Nanobody variants against ClpS

The starting design is a 123-residue nanobody that sets its three CDR loops against a mostly helical surface of ClpS, the ATP-dependent Clp protease adapter protein. Nothing here is measured in a lab: the structures and the effects of mutations are all computed.

Target sequence: MTDSNVALKPKTVTKPKPEKPRLYKVLLLNDDYTPREFVTLVLKAVFRMSEETGRRVMMTAHKFGTAVVVVCTRDIAETKAKEAIDLAKDAGFPLMFTTEPEE

Starting design: QVQLVETGGGLVQPGGSLRLSCTASGFRFILGSMNWVRQAPGKGLEWLSGIRLYTGETYYVDSVKGRFTISRDNAKNTLYLQMNSLQPDDTAVYFCARNRPGFFGSIRGMDYWGQGTQVTVSS

Numbering is sequential along each chain, with no antibody scheme, and residues are the binder's unless marked as the target's. In CDR1, L31 rests on target F38, L41 and V42, and R28 lies near target K44. In CDR2, Y54 lies against target F38, L41 and F93, the last of which T55 also touches. R52 contacts target D90 and A91, hydrogen bonding to the aspartate's backbone. In CDR3, P101 meets target D86 and L87, and the G102 backbone hydrogen bonds to target D90. Each design is made from and compared with the template, the best design so far.

The G102D variant is expected to bind far more weakly than the template. The glycine bonds to target D90, whereas the variant cannot be placed reliably on ClpS. An added carboxylate probably meets both crowding and repulsion in this acidic spot.

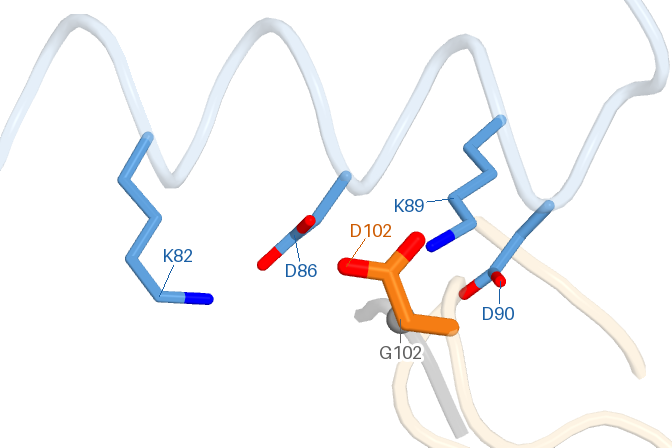
G102D overlaid on the template's pose near target D86 and D90, with the old residue gray, the new one orange and the target's residues blue. In every panel, a dashed line is a polar contact in that particular model; the text counts only contacts that most of the models share.

One mutation is made in CDR3, P101R, and the predicted outcome is a large decline in binding. Proline sits against target D86 and L87, while arginine leaves no dependable binding arrangement. Its charge would seem to suit the nearby acids, so proline's compact, rigid ring may matter more.

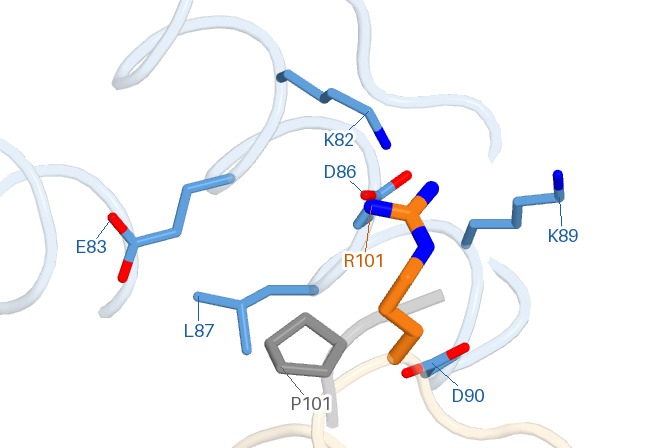
P101R overlaid on the template's pose near target E83, D86 and L87.

Computed against the template, G32Y with F103T is strongly positive for binding. F103 only grazes target D90, but T103 bonds to it through its backbone. Position 32 makes no steady contact before or after. Elsewhere, L31 trades target F38 for L87, L53 gains target L87 and D90, R52 leaves target A91, and R28 moves away from target K44. The credit cannot be divided between the mutations, and both enter the template.

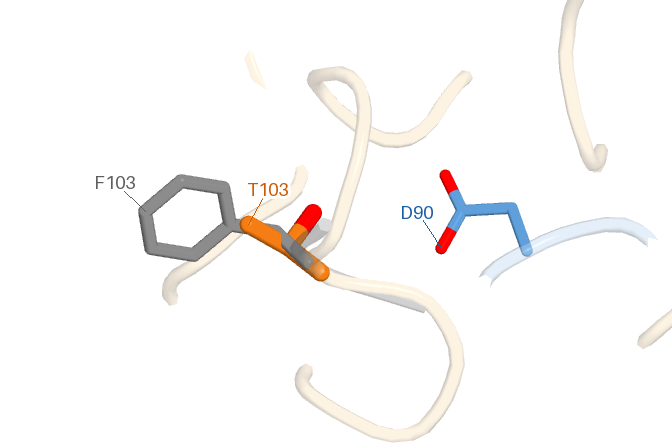
F103T beside target D90.

The G102H variant shows greatly reduced binding in the prediction. Histidine keeps the backbone bond to target D90, adds hydrogen bonds to target D86 and D90, and touches target K89. However, T103 and F104 lose their backbone bonds to target D90, R52 loses one to the backbone of target K89, and R28 again nears target K44. As with aspartate, a side chain here seems to disturb the fit.

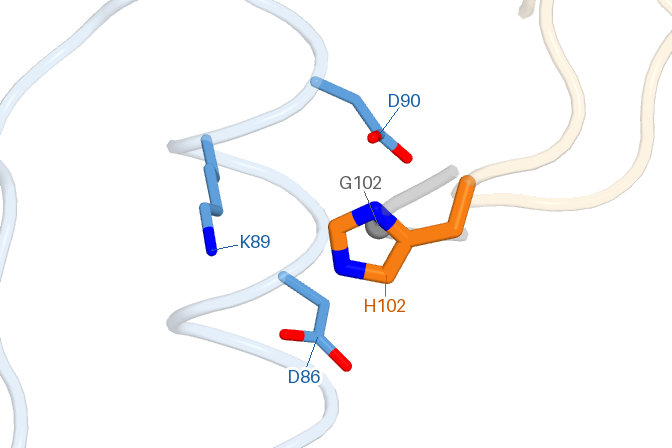
G102H with target D86, K89 and D90.

The L53A variant is expected to bind more strongly than the template, and it is carried forward. Leucine touches target F38, L87, D90 and A91, while alanine touches only the last. L31 regains target F38, although R28 comes against target K44 and the T103 and F104 backbone bonds to target D90 drop out. The smaller residue may let its neighbors seat better.

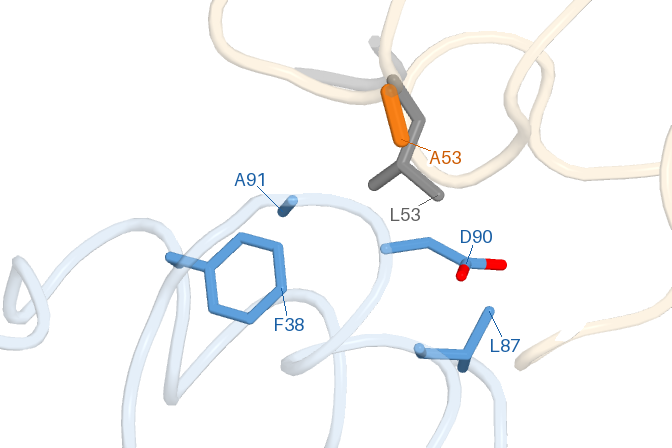
L53A with target F38, L87, D90 and A91.

Two mutations are made together, L31I and R52G, and predicted binding falls steeply. In the template, L31 covers target F38, L41 and L87, and R52 bonds to the backbone of target D90. The variant has no trustworthy placement, and either the altered branching or the missing arginine could be responsible.

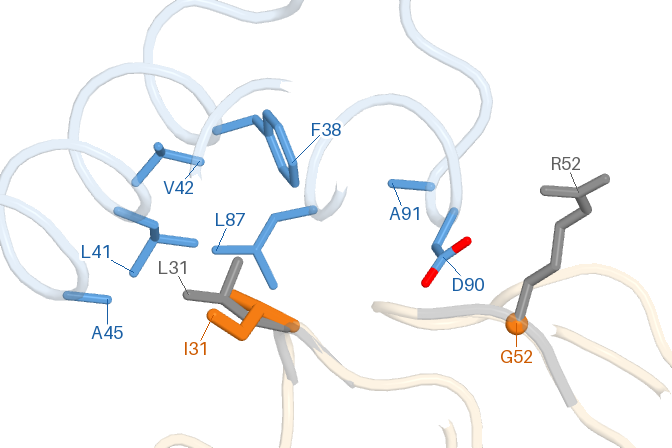
L31I and R52G overlaid on the template's pose near target F38, L41, L87 and D90.

Computed against the template, R100A is positive for binding and is kept. Both residues merely brush target D90, but F104 now rests against that aspartate and bonds to it through its backbone. Any benefit is probably indirect, through the shape of CDR3.

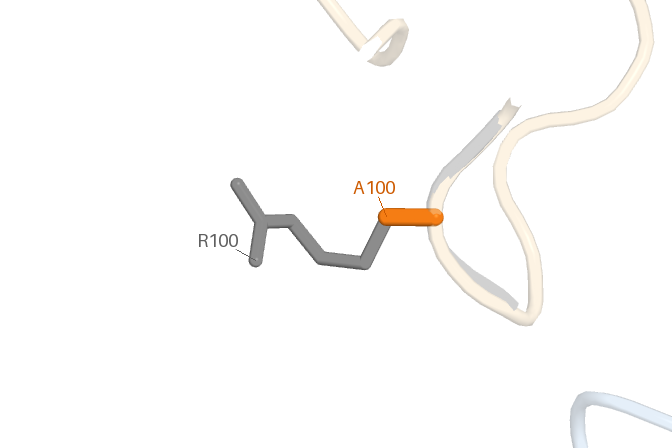
R100A, with no target residue close enough to draw.

The M110L variant shows improved predicted binding and becomes the template. Neither side chain at this CDR3 position has a lasting contact with ClpS, so the contacts do not explain the gain.

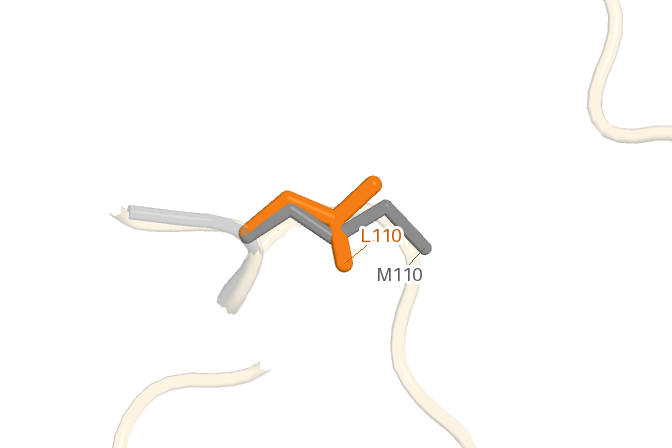
M110L, with no target residue close enough to draw.

The variant with T103N and F104H is expected to bind more weakly than the template. Both backbone bonds to target D90 disappear, H104 holds no steady contact, and P101 slips off target D86. The side chains may help position the loop's backbone, but their separate effects are unknown.

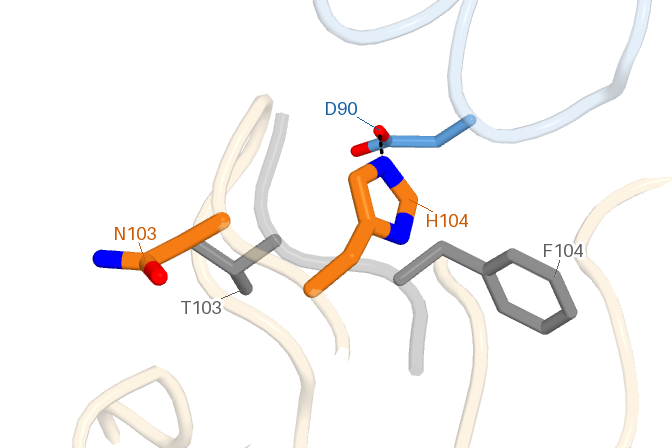
T103N and F104H beside target D90.

The binder receives P101I, and the predicted outcome is a decline in binding. Isoleucine keeps proline's contacts with target D86 and L87 and adds target E83, while R52 and T55 also gain contacts. In CDR1, however, I30, L31 and Y32 lose target L41, V42 and L87, respectively. Proline may seat the binder in a way that keeps CDR1 engaged.

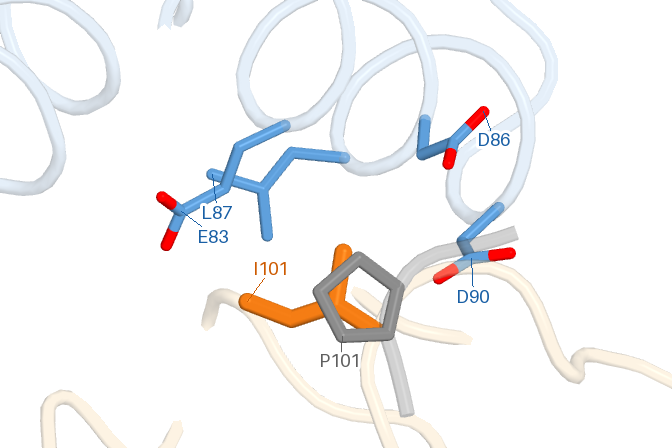
P101I with target E83, D86, L87 and D90.

Computed against the template, the reversal A53L is strongly negative for binding. Leucine reaches beyond target A91 to target L87 and D90, while P101 loses target D86. This agrees with the earlier exchange and suggests there is little room at position 53.

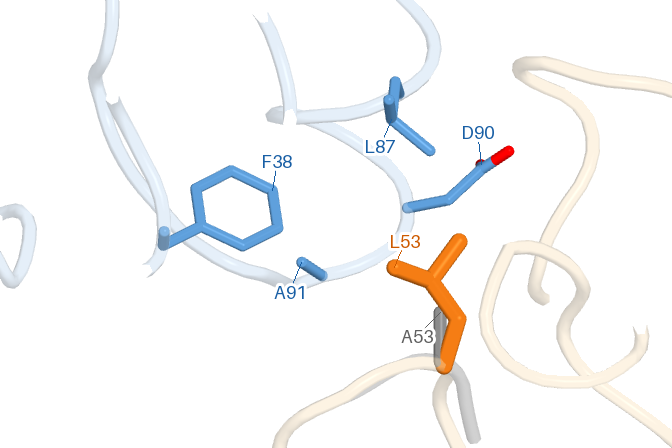
A53L with target F38, L87, D90 and A91.

The R28T variant shows improved binding in the prediction and is the new template. Arginine lies against target K44 and A45, putting two positive charges close together. Threonine keeps only the contact with the alanine, so relief of repulsion is a likely explanation.

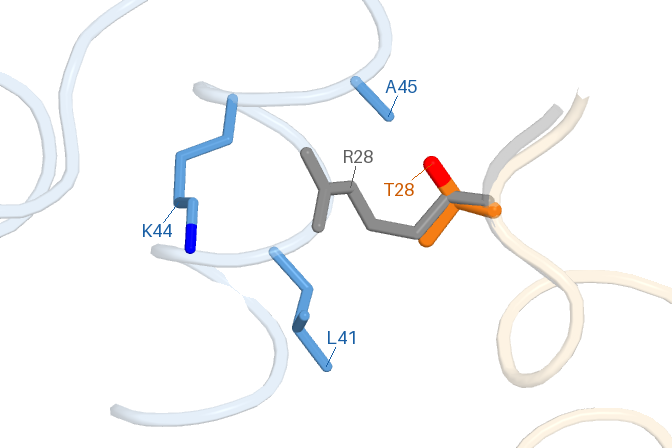
R28T with target L41, K44 and A45.

The L31K variant is expected to bind far more weakly than the template. Leucine fills a hydrophobic patch formed by target F38, L41, V42 and L87, and with lysine the binder's position becomes uncertain. Burying a charge among those side chains is probably too costly.

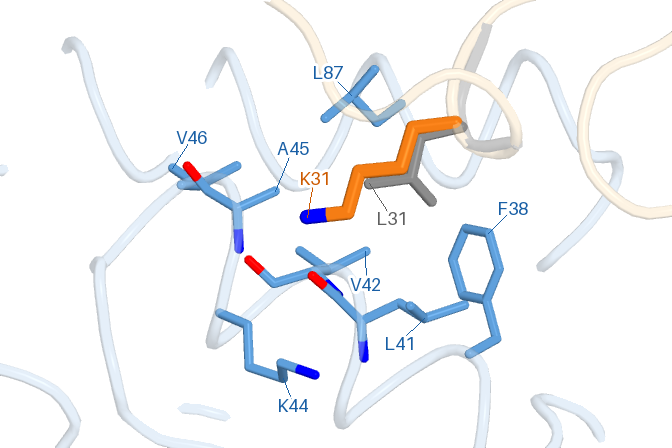
L31K overlaid on the template's pose near target F38, L41, V42 and L87.

A mutation is made in CDR2, A53D, and the predicted outcome is a large drop in binding. Aspartate keeps alanine's contact with target A91 but also presses on target D90, which loses its contacts with T103 and F104. Added bulk and two adjacent acids could both contribute.

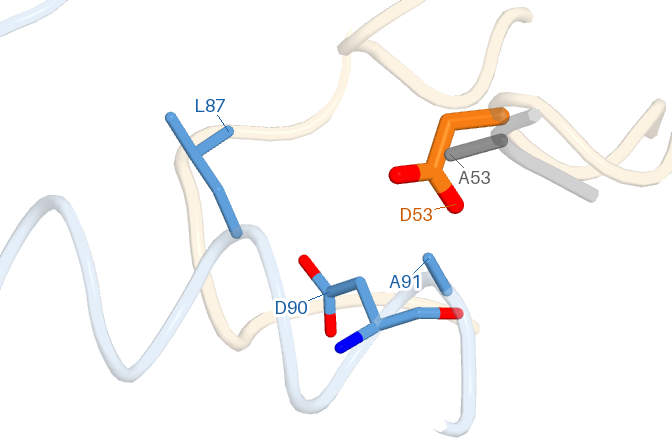
A53D with target L87, D90 and A91.

Computed against the template, R52L with Y54F is strongly negative for binding. L52 hardly reaches target D90 and loses arginine's bond to its backbone, and F104 also lets go of that residue. F54 stays on target F38, L41 and F93 but, lacking a hydroxyl, touches target E37 without tyrosine's hydrogen bond. Neither mutation can be blamed alone.

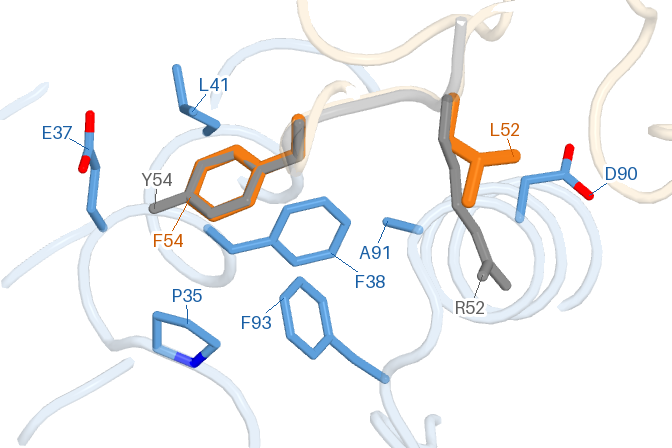
R52L and Y54F with target E37, F38, L41, D90 and F93.

The A100R variant shows essentially unchanged predicted binding, and the template keeps alanine. Either residue only skims target D90. Since this reversal does not undo the earlier gain, the effect of position 100 may depend on the rest of the sequence.

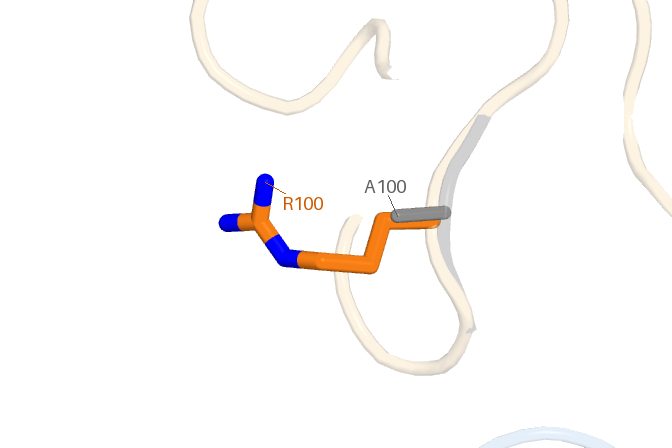
A100R, with no target residue close enough to draw.

The T103S variant is expected to bind on par with the template, which keeps threonine. Serine loses the backbone bond and retains only a glancing contact with target D90, suggesting that this one bond is dispensable.

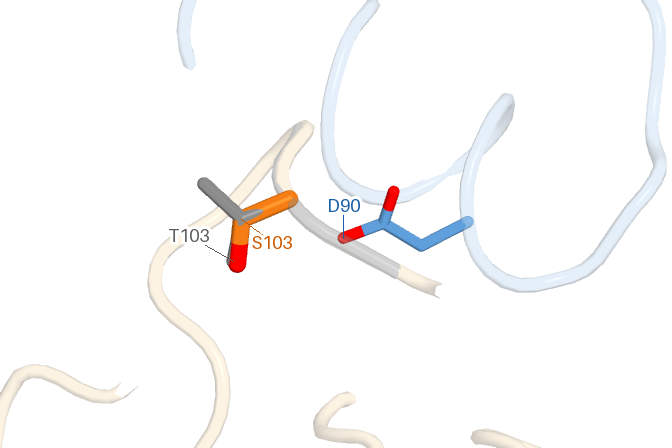
T103S beside target D90.

The binder receives Y54W, and the predicted outcome is no real change in binding, so tyrosine stays. Tryptophan gives up the hydrogen bond to target E37 but still touches it, keeps target F38, L41 and F93, and adds target A91. P101 also gains target E83. Broader packing may offset the lost bond.

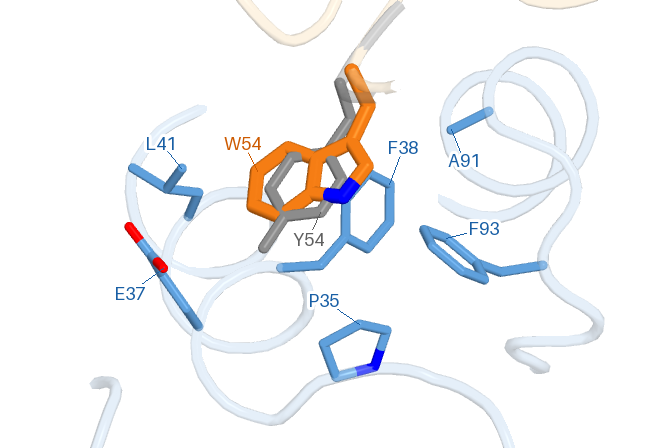
Y54W with target E37, F38, L41, A91 and F93.

The best design overall carries R28T, G32Y, L53A, R100A, F103T and M110L. It is predicted to bind far better than the starting design, and its interface is modelled with confidence.

Final design: QVQLVETGGGLVQPGGSLRLSCTASGFTFILYSMNWVRQAPGKGLEWLSGIRAYTGETYYVDSVKGRFTISRDNAKNTLYLQMNSLQPDDTAVYFCARNAPGTFGSIRGLDYWGQGTQVTVSS

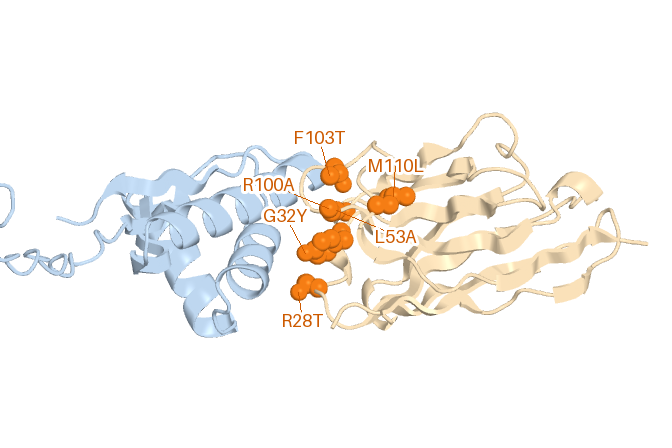
The whole final complex, with ClpS pale blue, the binder pale orange and the side chains that differ from the start as orange spheres.

The predictions favor a binder that covers the hydrophobic patch around target F38, L41, V42, L87 and F93. Leucine at 31 carries much of this, flanked by I30 and Y32, and either tyrosine or tryptophan serves at 54. Position 53 does best with a small, uncharged alanine against target A91, and position 28 with neutral threonine in place of a positive charge near target K44.

Around target D90, the predictions favor backbone hydrogen bonds from a CDR3 with proline at 101, glycine at 102, and threonine or serine at 103. R52 and F104 appear worth keeping, though each is replaced only alongside another mutation. Leucine is preferred at 110 for no visible reason, and the case for alanine at 100 is mixed. The things to avoid are charge at 31, bulk or acid at 53, replacing the proline at 101 and adding a side chain at 102, even where the new residue makes more contacts of its own.